# Reshaping a nanobody interface against a DUF995 protein

The target is a DUF995 domain-containing protein from Alphaproteobacteria, possibly one domain of it: MFRTLMITATAVLFSTAAFADPMATRYDNTTVITNAKGEVTKIHYNKDNTFEAMGPQGTMKGTWAITDGTLCLTQTEPAPAADAKPICNPVAEHAVGDKWEMGEGDAKVMIELVAGR

The starting binder is a nanobody, numbered sequentially rather than by an antibody scheme: QVQLVESGGGLVQAGDSLTLSCAASGRTISTYDMGWFRQHPGKEREFVASILRIDDSTYYADSVKGRFTISRDDVKNMVYLQMNSLKPEDTAVYYCAAGHTLLGLPYLIQYDYWGQGTQVTVSS

Folding the sequences together gives this model.
Amino acid sequence: MFRTLMITATAVLFSTAAFADPMATRYDNTTVITNAKGEVTKIHYNKDNTFEAMGPQGTMKGTWAITDGTLCLTQTEPAPAADAKPICNPVAEHAVGDKWEMGEGDAKVMIELVAGR
Amino acid sequence: QVQLVESGGGLVQAGDSLTLSCAASGRTISTYDMGWFRQHPGKEREFVASILRIDDSTYYADSVKGRFTISRDDVKNMVYLQMNSLKPEDTAVYYCAAGHTLLGLPYLIQYDYWGQGTQVTVSS
């Protein structure tokens, strides 16, 4: 009885760690920010690194970037102050339906990732 | 580009009042959101109060709410912190800061300019 010796070539797969996009769940959804006064601001983050925001003080447009684990926002419309710099905060991945807080005292806000636009 | 200098610190007793001033130069504060921060010995700097440029809305840390009042005078280029009913726990170096908020949300203020600080010491 001849047993056929099958030489299995073990493919060594070099996996590169994919960098997770902490913003991915935001692109088709709405980030809703509620301040201590109950005022609501809604933000749409786009995959092309733009955002639109609508709140009690009107509409804004800008750009976003991730730098060293921070989400940095730059206003483009209305035109920003001449010496304004990007505004950067810690960023974490969130699922739709997640709620989290940012800020201190009565400057604190509740943030929710809401399904849909 | 904007320079900030605090003054009015000192040694006071518990229950006293004190007014801190922040003099700005180089640029008018009318385009800045302004804040006060404090640093206790061996601790990180903590938020005390902020005042937004667009509508003069004020925001306070829970530990100072009802006792402290932030105000601004854009003509004099000054920011103030009125501190009433001072407690030993208010002992810290107090810093004036200037920055810009996104969307009128005070948690989205990037404070880019800072004063050198003024010491407040409250004895029991």
């Amino acid at each position: 009885m001849f047993r056929t010796l099958m030489i299995t070539a073990t493919a060594v797969l070099f996996s590169t760690a994919a960098f997770a996009d902490p913003m991915a769940t935001r692109y088709d959804n709405t980030t809703v920010i509620t301040n201590a006064k109950g005022e609501v601001t809604k933000i749409h983050y786009n995959k092309d690194n733009t955002f639109e925001a609508m709140g009690p003080q009107g509409t804004m447009k800008g750009t976003w970037a991730i730098t060293d684990g921070t989400l940095c926002l730059t206003q483009t419309e209305p035109a920003p102050a001449a010496d304004a710099k990007p505004i950067c905060n810690p960023v974490a991945e969130h699922a739709v339906g997640d709620k989290w807080e940012m800020g201190e005292g009565d400057a604190k806000v509740m943030i929710e990732l809401v399904a849909g636009r | 580009q904007v320079q900030l200098v605090e003054s009015g610190g000192g040694l006071v007793q518990a229950g006293d009042s004190l007014t801190l001033s922040c003099a700005a130069s180089g640029r008018t504060i009318s385009t800045y959101d302004m804040g006060w921060f404090r640093q206790h010995p061996g601790k990180e700097r903590e938020f005390v109060a902020s005042i937004l440029r667009i509508d003069d809305s004020t925001y306070y840390a829970d530990s100072v709410k009802g006792r402290f009042t932030i105000s601004r005078d854009d003509v004099k280029n000054m920011v103030y912190l009125q501190m009433n009913s001072l407690k030993p726990e208010d002992t810290a170096v107090y810093y004036c800061a200037a920055g810009h908020t996104l969307l009128g949300l005070p948690y989205l203020i990037q404070y880019d300019y800072w004063g050198q600080g003024t010491q407040v010491t409250v004895s029991s």

The binder's CDR3 lays Leu102, Leu103, Leu105, Tyr107 and Leu108 across largely hydrophobic target strands. On either side, its Arg27, Tyr32 and Tyr113 engage target Asp83, while Tyr60 and Lys65 hold target Asp106.

All structures and changes in binding here are computed, and none has been checked by measurement. Each mutant is built on, and compared with, the best design so far: the incumbent.

## 1. T58D and L103Q

The modelled interface improves, and this mutant becomes the incumbent. In CDR3, Leu103 lay against target Ile43, Ala53 and Met60. Glutamine keeps Met60, reaches Thr41 and hydrogen-bonds to the Gly58 backbone, which leucine's side chain cannot do. In CDR2, the new Asp58 only grazes target Lys37. Neither substitution can be credited separately.

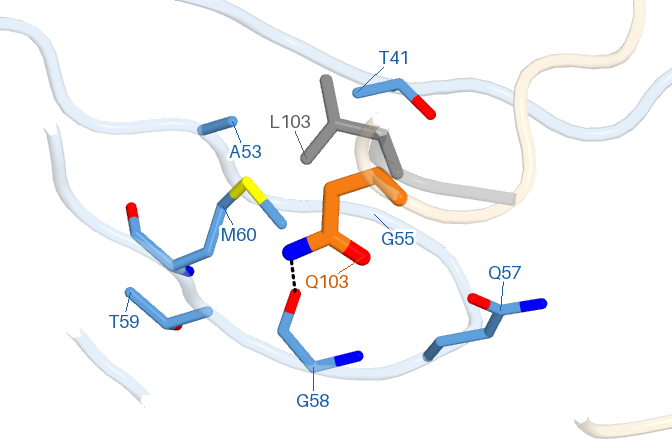
L103Q near target Thr41, Gly58 and Met60, with the old side chain gray, the new one orange and target residues blue. These views use one predicted model apiece and draw its polar contacts as dashes; the text counts only contacts that most of the models share.

## 2. G104K and I109L

This pair comes out ahead in the prediction and is carried forward. Gly104 merely brushed target Gln57. Lysine forms a salt bridge with Glu39, rests against Pro56 and makes a backbone hydrogen bond with Asn35. Binder position 109 has no steady contact either way, so lysine is the likelier, though unproven, contributor.

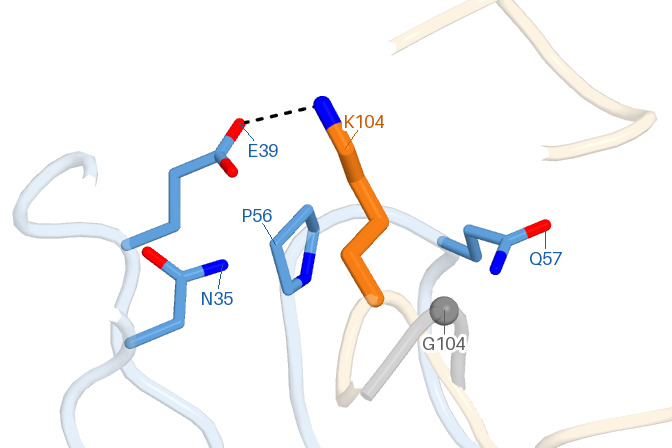
G104K with target Asn35, Glu39, Pro56 and Gln57.

## 3. I54Y and Y107R

The modelled interface deteriorates, so the incumbent stays. Binder residue 54 meets target Gln57 as either side chain. Tyr107, however, covered target Met102 and Val109 and paired backbones with Ala107, whereas arginine just skims Pro86. A charge probably suits that greasy patch poorly.

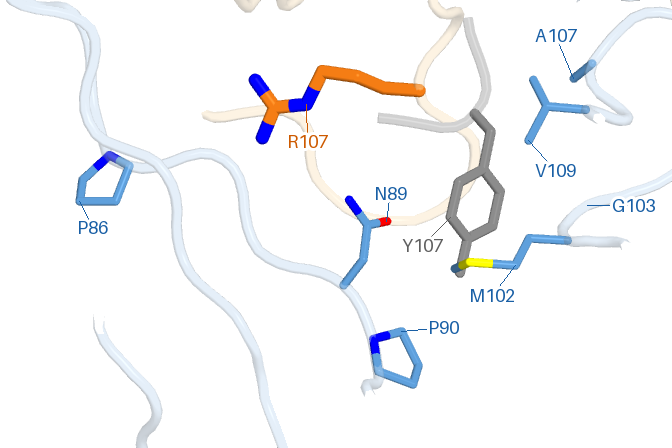
Y107R with target Pro86, Met102, Ala107 and Val109.

## 4. L105I

Isoleucine comes out ahead in the prediction, giving a new incumbent. Like leucine, it sits on target Ile33 and Thr41, but the binder's neighbouring Pro106 now also reaches Asn35 and Val109. Branching closer to the backbone may seat the loop more snugly.

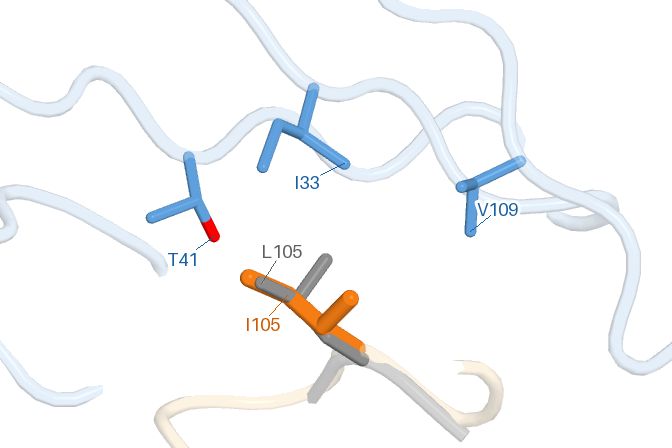
L105I with target Ile33, Thr41 and Val109.

## 5. K104R and I105L

The modelled interface deteriorates sharply, and both substitutions are dropped. Arginine retains the salt bridge to target Glu39, and leucine still meets Ile33 and Thr41. Yet binder Pro106 loses Asn35 and Val109, undoing the previous gain. Arginine's share of the setback is unclear.

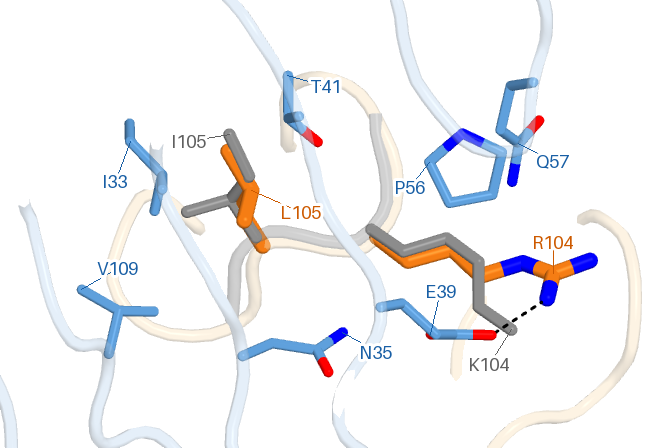
K104R and I105L with target Ile33, Asn35, Glu39 and Thr41.

## 6. I105G

Glycine falls far behind in the prediction and is rejected. The packing against target Ile33 and Thr41 disappears, leaving a faint touch on Asn35, and binder Gln103 loses its packing on Gln57 and Met60. Removing the side chain probably leaves a gap and loosens the loop.

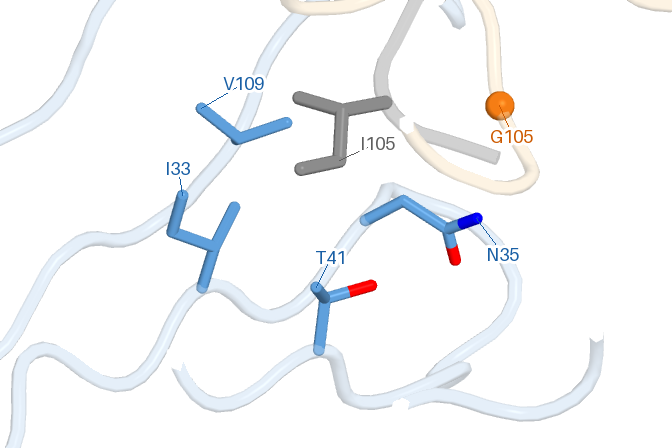
I105G with target Ile33, Asn35 and Thr41.

## 7. Y107M

The prediction is essentially level, so the incumbent keeps tyrosine. Methionine gives up target Asn89 but preserves Met102, Gly103, Val109 and the backbone hydrogen bond with Ala107. A flexible hydrophobic chain can apparently stand in for the ring.

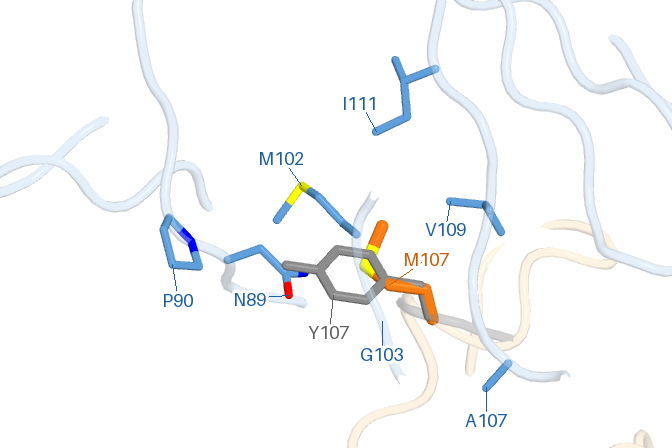
Y107M with target Asn89, Met102, Ala107 and Val109.

## 8. D58F and L102Y

This mutant finishes far behind in the prediction and is discarded. Phe58 forfeits the salt bridge that Asp58 now makes with target Lys37. Tyr102 leaves leucine's place on target Phe51 and Ala53 for Leu73, Gln75 and Ile87. It gains hydrogen bonds, but binder Tyr107 loses its backbone pairing, suggesting that the larger ring displaces CDR3.

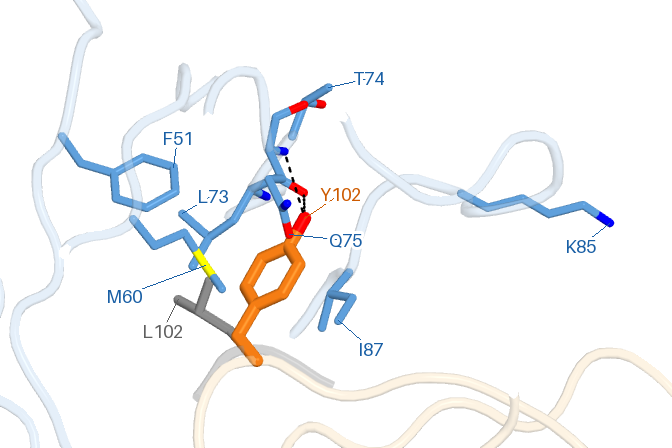
L102Y with target Phe51, Met60, Leu73, Gln75 and Ile87.

## 9. D58T and K104G

With both starting residues restored, the modelled interface deteriorates greatly; the incumbent stands. Thr58 loses steady contact with target Lys37, and Gly104 abandons Asn35, Glu39 and Pro56. Both salt bridges vanish together, so their individual worth remains unresolved.

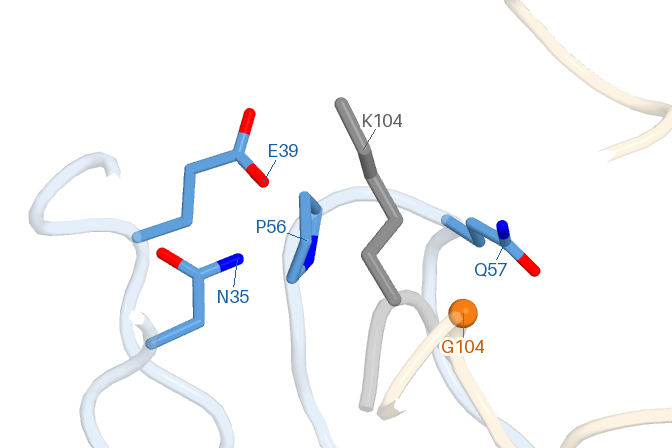
K104G with target Asn35, Glu39, Pro56 and Gln57.

## 10. R27Y and I54T

The pair lands far behind in the prediction and is set aside. In CDR1, tyrosine scarcely reaches target Asp83, with which arginine formed a salt bridge. Thr54 adds a hydrogen bond to target Gln57, while binder Pro106 slips off Asn35 and Val109. The lost charge pair is one plausible cause.

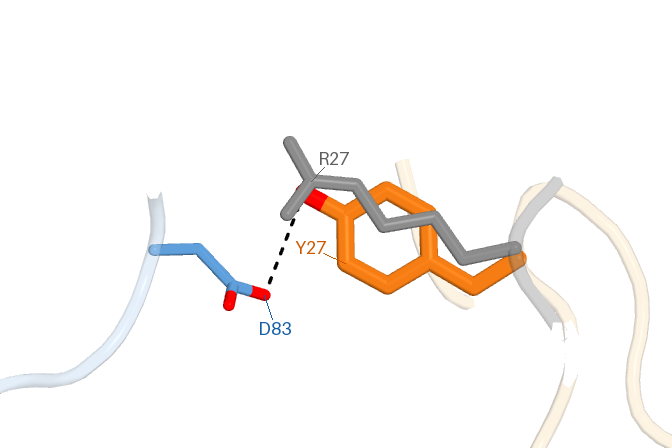
R27Y beside target Asp83.

## 11. P106F and Y107F

Here the modelled interface deteriorates markedly, and neither substitution is kept. Phe106 moves to target Leu73, while Phe107 takes over proline's place on Asn35, Ala107 and Val109, losing Met102 and the backbone pairing. This shift suggests that proline's rigid ring helps shape the loop.

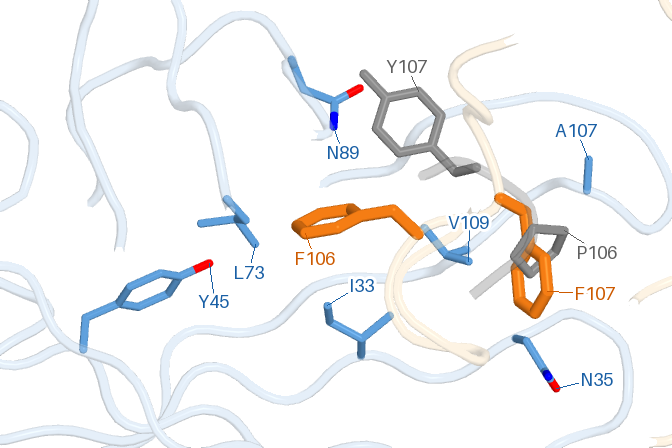
P106F and Y107F with target Asn35, Leu73, Ala107 and Val109.

## 12. Y107W and Y113R

The prediction puts this mutant far behind the incumbent, which remains. Tryptophan still covers target Asn89, Met102 and Val109, but loses Gly103 and the backbone bond with Ala107. Tyr113 hydrogen-bonded to target Asp83; arginine, despite its complementary charge, finds no steady partner. Either loss could matter.

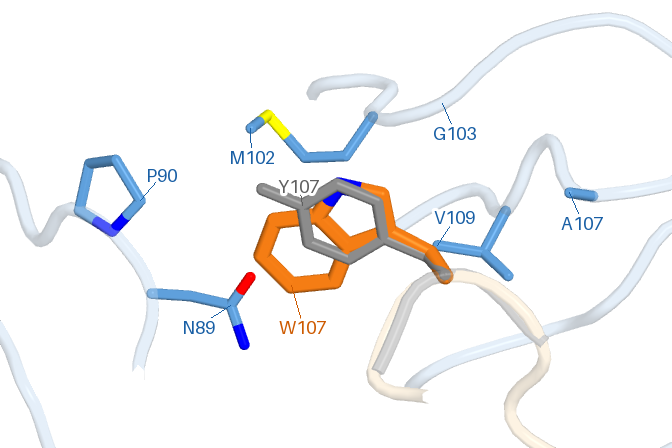
Y107W with target Asn89, Met102, Gly103, Ala107 and Val109.

## 13. K104M

On its own, methionine makes the modelled interface deteriorate steeply, so lysine stays. The uncharged chain leaves target Glu39, Asn35 and Pro56 for the stretch from Gln57 to Met60, and binder Asp58 loses its salt bridge with Lys37. Lysine's charge probably helps anchor this arrangement.

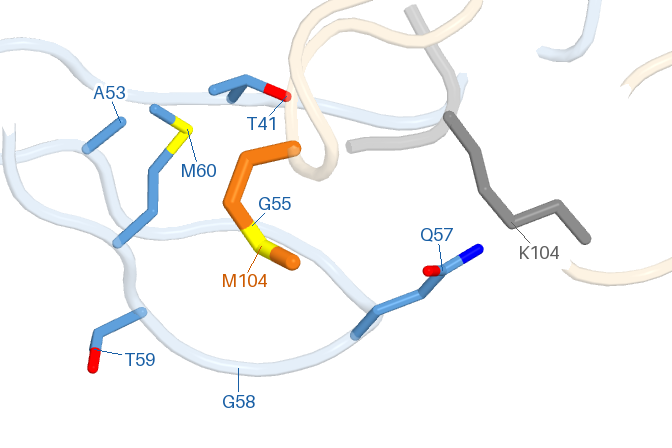
K104M near target Thr41, Gln57 and Met60, with the old binder laid onto the new pose.

## 14. I54V and D58S

The modelled interface holds roughly steady, and the incumbent is retained. Val54 lies against target Gln57 as isoleucine did. Ser58 keeps the backbone hydrogen bond with target Lys37 but lacks the salt bridge, which therefore seems dispensable, at least alongside valine.

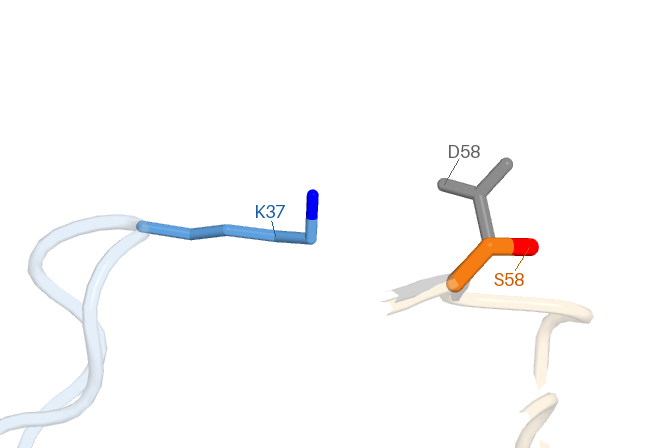
D58S beside target Lys37.

## 15. D58Y and Y107W

This combination comes out behind in the prediction and is not adopted. Tyr58 keeps only the backbone hydrogen bond with target Lys37, as serine did. Trp107 again loses target Gly103 and the Ala107 pairing. The recurrence suggests that tryptophan is too bulky, although it is never tested alone.

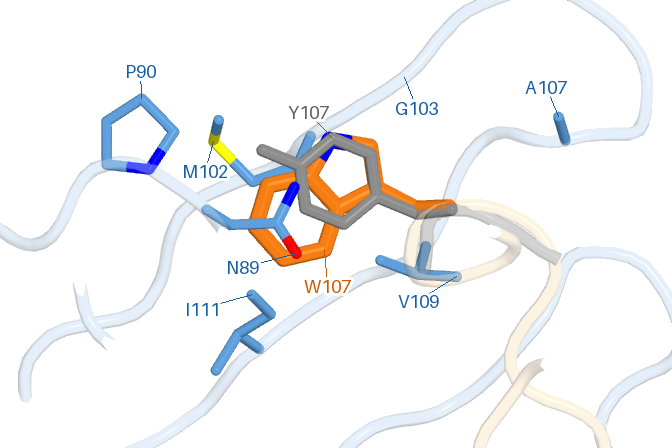
Y107W with target Asn89, Met102, Gly103, Ala107 and Val109.

## The final design

The best design overall is mutant 4, carrying T58D, L103Q, G104K, L105I and I109L: QVQLVESGGGLVQAGDSLTLSCAASGRTISTYDMGWFRQHPGKEREFVASILRIDDSDYYADSVKGRFTISRDDVKNMVYLQMNSLKPEDTAVYYCAAGHTLQKIPYLLQYDYWGQGTQVTVSS

It comes out far ahead of the start in the prediction, and its interface is modelled with confidence.

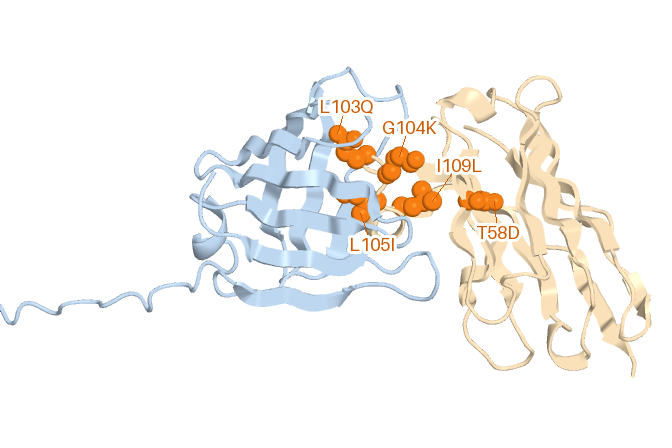
The final complex, with the target pale blue, the binder pale orange and side chains that differ from the start as orange spheres.

## What this target wants

The predictions favor a CDR3 that covers the hydrophobic strands and makes polar contacts along their edges. The clearest preferences, from single substitutions, are lysine at binder position 104, facing target Glu39, and isoleucine at 105, against Ile33 and Thr41. Position 107 accepts tyrosine or methionine over target Met102 and Val109, with its backbone paired to Ala107.

Paired substitutions give weaker support for leucine at binder position 102, hydrogen-bonding glutamine at 103, proline at 106, and Arg27 and Tyr113 around target Asp83. Positions 54 and 58 tolerate valine and serine together. The binder's hold on target Asp106 is untested.

The predictions argue against removing the charge at 104 or the side chain at 105 and, more tentatively, against aromatic rings at 102 or 106 and arginine or tryptophan at 107. A new hydrogen bond appears to be poor compensation when neighbouring CDR3 residues lose their places.